Designing a nanobody against ribonuclease VapC

The chemical problem posed by this site on ribonuclease VapC from Myxococcota is a mixed surface. Its helices and loops place aliphatic and aromatic side chains close to charged and polar ones. Covering a nonpolar group releases water favorably, whereas covering a polar group costs energy unless its hydrogen bonds are replaced. Every structure here is a model, and every effect on binding comes from calculation rather than experiment.

The target sequence is: MSYLLDTCVVSEPTKPRPSAAVLAWLRSVDPDALHVSVITIGELERGIERLPDGARRRALRGWLEQLRGEATSRLLPVTDAVATEWGRLMAAAERRGAVLPVMDALIGATAIVHGLTVVTRNTSDIGRTGAAMLDPWHGA

The starting nanobody sequence is: QVQLQESGGGLVQAGGSLRLSCAASGNLFLIYYMGWYRQAPGKEREFVAGIAGSDTKYADSVKGRFTISRDNAKNTVYLQMNSLKPEDTAVYYCAAGLSSYDFDYWGQGTQVTVSS

The predicted pose of the binder on its target:
């Protein structure tokens, strides 16, 4: 079983009091089965850049640099195949009159193309893509 | 999985300095925390210093004397130990994990002996 980690899961270990359930789940999975989208890297970068200068921002900057260095083969780009699937998902949502946020659609498209399960707390928006999902805050 | 190798231990006179290194290898994805613990003969293993991202924490007994640092390019954590005391004599272990609250990986340890 292989997984695509959403931003909320990737960042959970950095919090002052991370969810025990999320940490237990991350510990239970083969690290080689864990993947991250370049979209998630971009969201993390944006979040860090919005912080004021200080110790927290510097700590997260170092953490993200370490993550990027370790994520090489597990870092998934937005390829032609992913962009094509994204276009299909967006058009299908529009035909239904549904709102599907662009970034969630890119995550869902990445998961569909690579046959991955999206690990996220945001099951509502990702669920609209039809991607398989897992919420580690409520699973064990 | 994750392998940790300590180096830099040895015999030093009281008041001297040593620098320990812990090189991490293997699948380091999401390994956020690294730290140092020590165990003196007849005592329980105790926390010495930890680093998570850029955040550092020290045991009270070593504050001001020991400094932890990390080289992310080499996946190596260092413990600079200054003003060493005989009480610092112990086997020093490197530890790693997802956070300072959730870690499973340990090195085999390196002996530090401080003579009076």
């Amino acid at each position: 079983m292989s997984y695509l980690l959403d931003t909320c899961v990737v960042s959970e270990p950095t919090k002052p009091r991370p969810s025990a359930a999320v940490l237990a789940w991350l510990r239970s999975v083969d690290p080689d089965a864990l993947h991250v989208s370049v979209i998630t890297i971009g969201e993390l970068e944006r979040g860090i850049e919005r912080l004021p200068d200080g110790a927290r921002r510097r700590a997260l900057r170092g953490w993200l640099e370490q993550l990027r260095g370790e994520a090489t083969s597990r870092l998934l780009p937005v390829t032609d195949a992913v962009a094509t699937e994204w276009g299909r998902l967006m058009a299908a949502a529009e035909r239904r009159g549904a709102v599907l946020p662009v970034m969630d659609a890119l995550i869902g498209a990445t998961a569909i193309v690579h046959g991955l399960t999206v690990v996220t707390r945001n099951t509502s928006d990702i669920g609209r893509t039809g991607a398989a999902m897992l919420d580690p805050w409520h699973g064990a | 999985q994750v392998q940790l190798q300590e180096s830099g231990g040895g015999l030093v006179q009281a008041g001297g300095s040593l620098r320990l290194s812990c090189a991490a290898s293997g699948n380091l994805f999401l390994i956020y925390y690294m730290g140092w613990y020590r165990q003196a003969p007849g005592k329980e293993r105790e926390f010495v210093a930890g680093i998570a991202g850029s955040d550092t924490k020290y045991a009270d007994s070593v504050k001001g004397r020991f400094t932890i640092s990390r080289d992310n390019a080499k996946n190596t954590v260092y413990l600079q130990m200054n003003s060493l005391k005989p009480e610092d004599t112990a086997v020093y272990y490197c530890a790693a994990g997802l956070s300072s609250y959730d870690f499973d990986y340990w090195g085999q340890g390196t002996q530090v002996t401080v003579s009076s």

Residues are numbered sequentially along each chain, not by an antibody scheme, and all substitutions are in the binder. Each mutant is compared with the incumbent, the best design so far. At the outset this is the starting nanobody, which cannot be placed on the target with confidence.

When D55N is introduced in CDR2, the complex is predicted to be weaker, and the starting design stays. The substitution replaces a carboxylate with a neutral amide of similar size. Neither design has a reliable placement, so contacts cannot explain the loss.

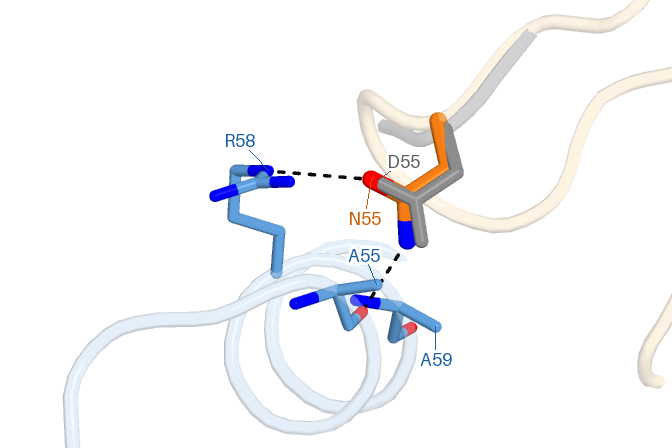
D55N is shown near target A55, R58 and A59, with the old binder laid onto the new pose, the old side chain gray, the new one orange and target residues blue. Only one of the repeated predictions is pictured each time, with dashes for its possible hydrogen bonds; the discussion ignores those that don't recur across predictions.

The mutant combining L28I and Y32F in CDR1 with S100E in CDR3 is predicted to bind better, and it becomes the incumbent. A defined binding mode now appears. Binder I28 rests against target L67 and E70 and makes a backbone hydrogen bond to target Q66. Binder F32, lacking the tyrosine hydroxyl, lies against target T14, A59, L60 and W63, a largely nonpolar patch. Binder E100 has no consistent partner. The contacts point toward CDR1, but this mutant cannot divide the credit among its substitutions.

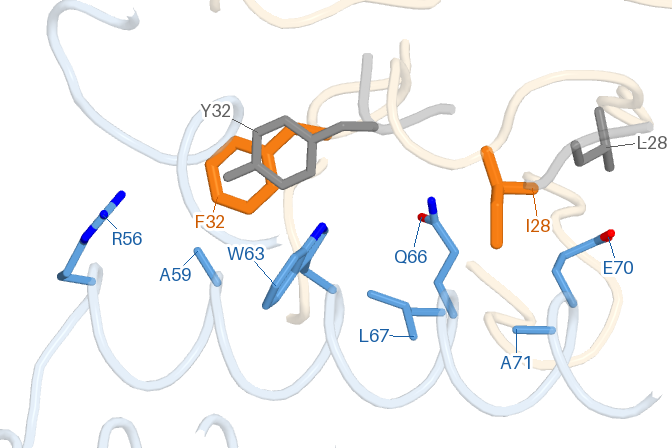
Y32F and L28I are shown with target A59, W63, Q66, L67 and E70.

If F29T is made in CDR1, the incumbent is expected to remain by far the better binder. The binder's F29 ring sits among target L5, V10, L34, V36 and L67, all aliphatic, while the threonine mutant has no dependable pose. Threonine is probably too short and too polar to occupy this hydrophobic pocket.

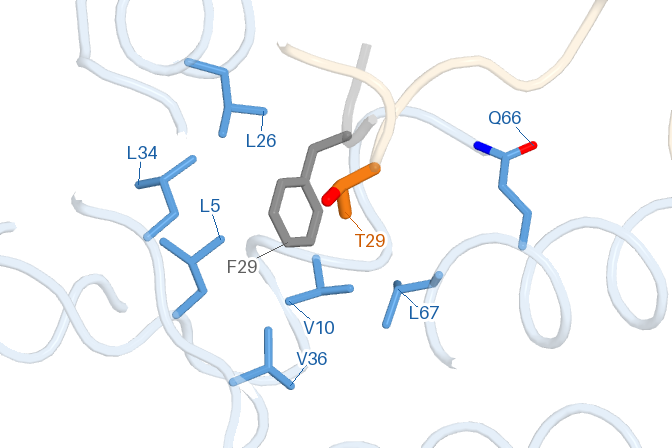
F29T is shown among target L5, V10, L34, V36 and L67, with the mutant laid onto the earlier design's pose.

When F29L is introduced, the modelled complex is about as tight as before, so the incumbent stands. Leucine only grazes target L5, V10, P13, L26, W63 and L67 and gives up the ring's contacts with L34 and V36, while binder I28 gains packing against target Q66. Set beside threonine, this suggests that position 29 needs a sizeable nonpolar side chain, though not necessarily an aromatic one.

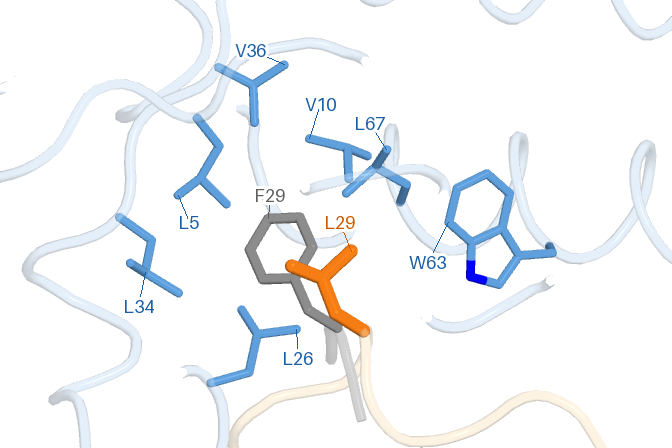
F29L is shown with target L5, V10, L26, L34, W63 and L67.

The I28L mutant is computed to bind worse and is dropped. It restores the starting leucine, and the defined pose disappears, along with the isoleucine's contacts to target Q66, L67 and E70. This reversal isolates a contribution from binder I28. Because the two residues are isomers, shape is the likely cause: isoleucine branches next to the backbone, which may steady the loop or fit the target helix more closely.

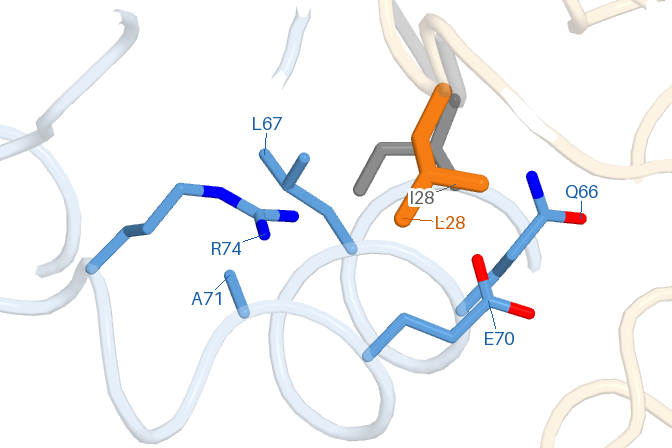
I28L is shown beside target Q66, L67 and E70.

If D55Y goes ahead, the incumbent is predicted to be the better binder, and it is retained. Binder D55 lies against target A55 and forms a salt bridge with target R58, whereas the tyrosine mutant cannot be placed reliably. Tyrosine both removes the charge and adds a bulky ring, and this comparison alone cannot separate those effects.

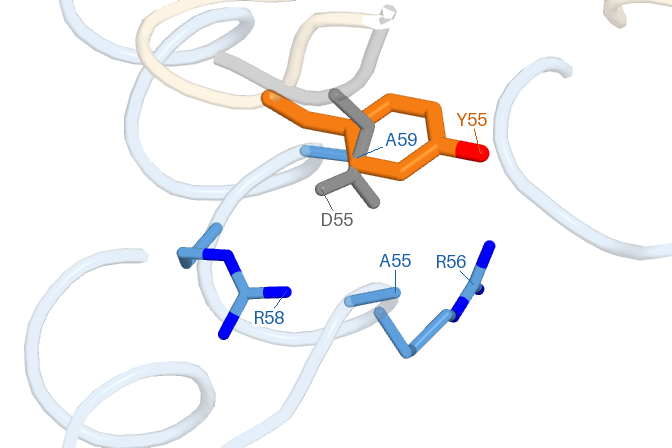
D55Y is shown near target A55, R56, R58 and A59.

When D55N is introduced into the present incumbent, the predicted complex is far tighter, and the substitution is carried forward. Binder N55 still lies against target A55, exchanges the salt bridge with target R58 for a hydrogen bond, and adds a hydrogen bond to the A55 backbone. An amide can donate hydrogen bonds as well as accept them, which plausibly suits this spot better than a carboxylate does. Lost charge therefore seems a poor explanation for the tyrosine result. The same D55N was unfavorable in the starting design, so its benefit may depend on the rest of the binder already being seated.

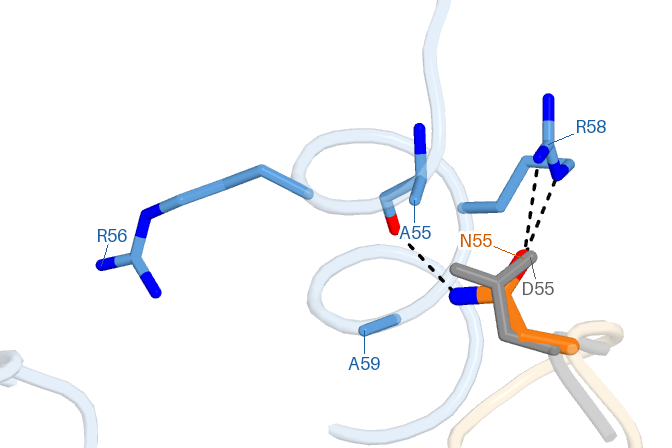
D55N is shown with target A55, R56, R58 and A59.

The S54L mutant, altered in CDR2, is expected to bind worse and is set aside. Binder S54 only brushes target R58, while leucine packs against it and makes a hydrogen bond from backbone to backbone. Elsewhere, however, binder N55, N72 and N75 lose their packing against target A55, G62 and Q66, respectively. Accommodating the larger side chain apparently costs more along the helix than it gains locally.

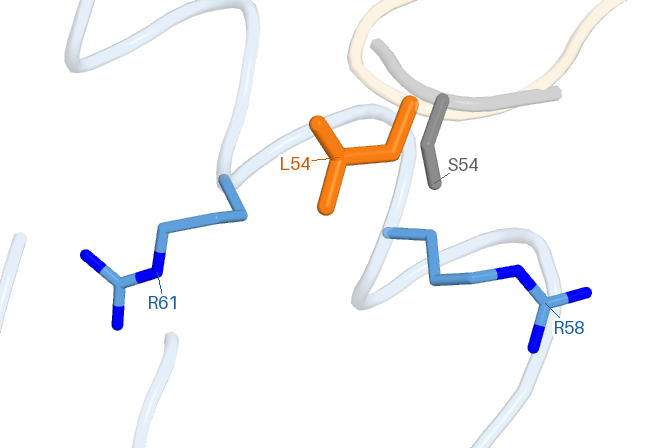
S54L is shown beside target R58 and R61.

If F32I is made, the incumbent is outperformed in predicted binding, and the mutant takes its place. Isoleucine keeps the contacts with target T14, A59 and W63 but gives up L60. Nearby, binder F29 trades target V10 and V36 for L26 and W63 and gains a backbone hydrogen bond to W63, while binder N75 loses its packing against target Q66. The smaller residue at position 32 may let CDR1 settle more closely around the target tryptophan.

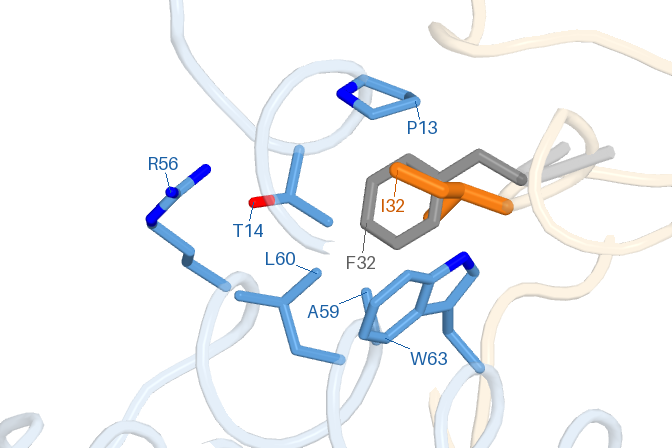
F32I is shown among target T14, A59, L60 and W63.

When N27V, I28H and I32M are introduced together in CDR1, the computed complex is far weaker, and none is kept. Valine cannot make the side-chain hydrogen bond that asparagine offers: the link from binder position 27 to the backbone of target L26 is lost, and contact with target P31 becomes slight. The pose also shifts. Binder H28 leaves target Q66, L67 and E70 for P31, L34 and the L26 backbone, while binder M32 leaves target T14 and A59 for Q66 and L67, keeping W63. Binder F29 loses its hold on target L26 and W63. The loop seems to have slipped out of register, although no single substitution can be blamed.

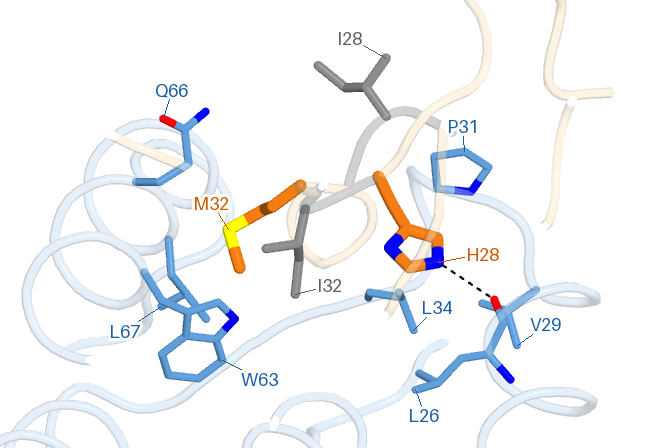
I28H and I32M are shown with target L26, P31, L34, W63, Q66 and L67, with the old binder laid onto the new pose.

The mutant carrying F29L, A52L and S54Y is predicted to bind worse and is discarded. Binder L29 touches the pocket only lightly and lacks the backbone hydrogen bond to target W63. Binder L52 meets target A59, as alanine does. Binder Y54 lies along target R61, G62 and E65 and hydrogen bonds to E65 and the R58 backbone. Meanwhile binder N55 loses packing against target R58, and binder L30 and L98 lose target P13, although binder I32 picks it up. As with S54L, gains at position 54 accompany losses elsewhere, but here the causes are entangled.

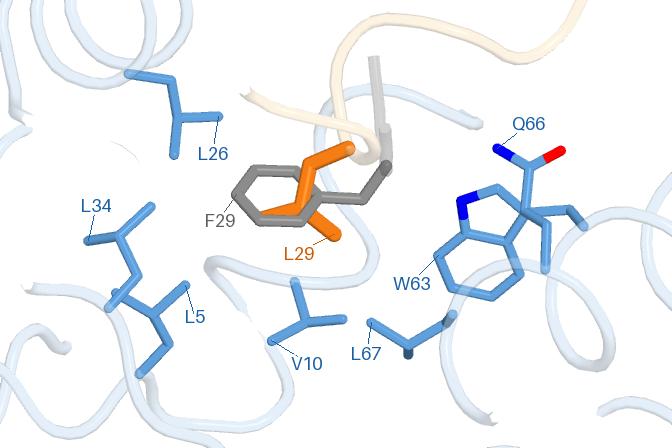
F29L is shown among target L5, V10, L26, L34, W63 and L67.

If I28L, I32Y and G53M go ahead together, the incumbent is expected to remain much the better binder. In a shifted pose, binder M53 occupies the patch of target T14, A59, L60 and W63, where glycine had only skimmed R58, A59 and G62. Binder Y32 leaves target A59, reaches P13 and hydrogen bonds to the V10 backbone. Binder L28 retains only target E70, and binder N27 exchanges target L26 and P31 for a hydrogen bond to D32. Methionine may be competing with position 32 for space, but I28L was already unfavorable alone, so its share is uncertain.

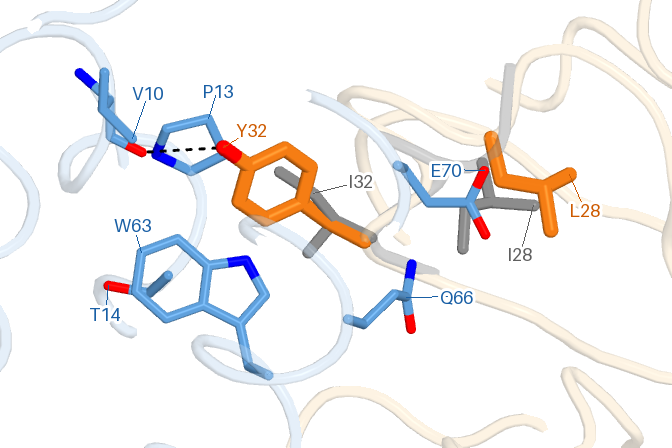
I32Y and I28L are shown with target V10, P13, T14, W63 and E70, with the old binder laid onto the new pose.

When I31V is introduced in CDR1, predicted binding is essentially unchanged, and the incumbent keeps its isoleucine. Both residues make a backbone hydrogen bond to target Q66. Shortening the side chain probably matters little because the interaction runs through the main chain.

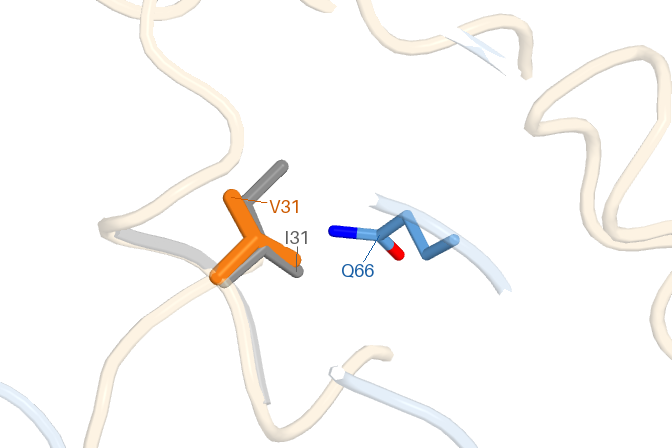
I31V is shown beside target Q66.

The N55F mutant is computed to bind far worse and is rejected. Phenylalanine still touches target A55, but it forfeits the hydrogen bonds to that residue's backbone and to target R58. Binder F29, L30 and N72 also lose packing against target W63, P13 and Q66, respectively, while binder I32 gains target L60 and binder Y33 gains target A59. Together with D55Y, this suggests that position 55 suits a compact polar group better than a ring.

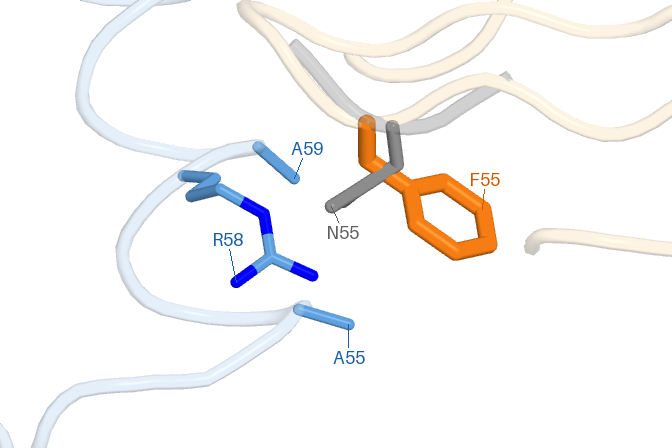
N55F is shown with target A55, R58 and A59.

If N27Y is made, the incumbent is predicted to bind better than the mutant, so asparagine stays. Tyrosine keeps contact with target P31, but the hydrogen bond to the backbone of target L26 is gone and the binder adopts a different pose. The small amide may help fix this end of CDR1 in place.

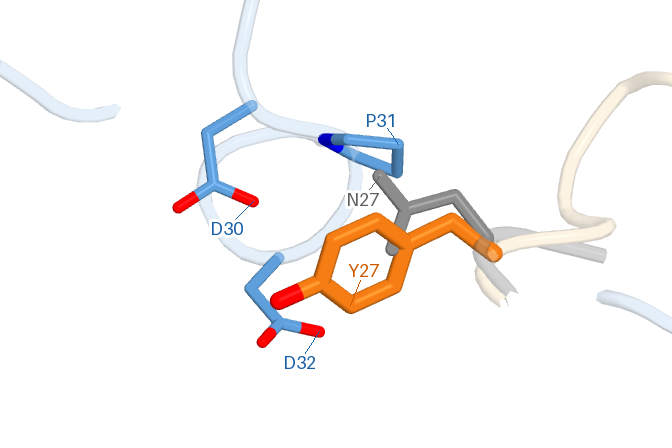
N27Y is shown near target D30, P31 and D32, with the old binder laid onto the new pose.

The best design overall carries L28I, Y32I, D55N and S100E relative to the start. It is predicted to bind far better than the starting nanobody, and its interface is modelled with confidence.

Its sequence is: QVQLQESGGGLVQAGGSLRLSCAASGNIFLIIYMGWYRQAPGKEREFVAGIAGSNTKYADSVKGRFTISRDNAKNTVYLQMNSLKPEDTAVYYCAAGLSEYDFDYWGQGTQVTVSS

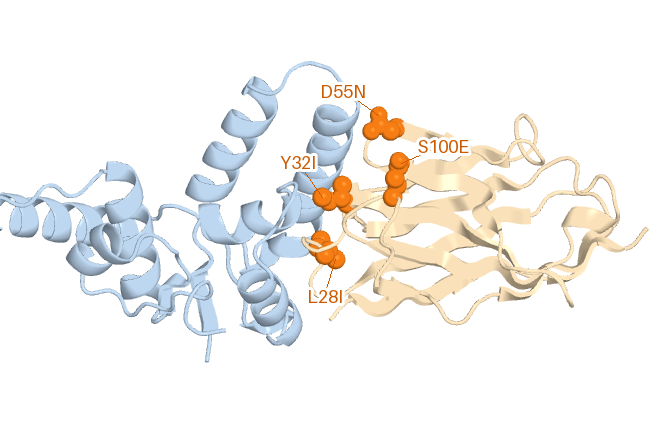
The whole final complex is shown with the target pale blue, the binder pale orange and the side chains that differ from the start as orange spheres.

For this target, the predictions favor a hydrophobic CDR1 flanked by small hydrogen-bonding groups. Binder position 28 prefers isoleucine to leucine against target Q66, L67 and E70. Position 29 needs a sizeable nonpolar side chain near target L5 and L67, with phenylalanine retained and leucine comparable when tried alone. Position 32 prefers isoleucine to phenylalanine beside target W63, while position 31 tolerates valine. Asparagine is favored at binder positions 27 and 55, where it reaches the target backbone at L26 and A55.

The model adds supporting contacts that no mutant tests directly. Binder L30 and L98 cover target P13, framework residues R70, N72 and N75 hydrogen bond to target Q66, E65 and E70, respectively, and binder D104 pairs with target R27. The predictions argue against a small polar residue at binder position 29, aromatic rings at 27 or 55, and added bulk in CDR2 that gains local contacts while disturbing the rest of the interface.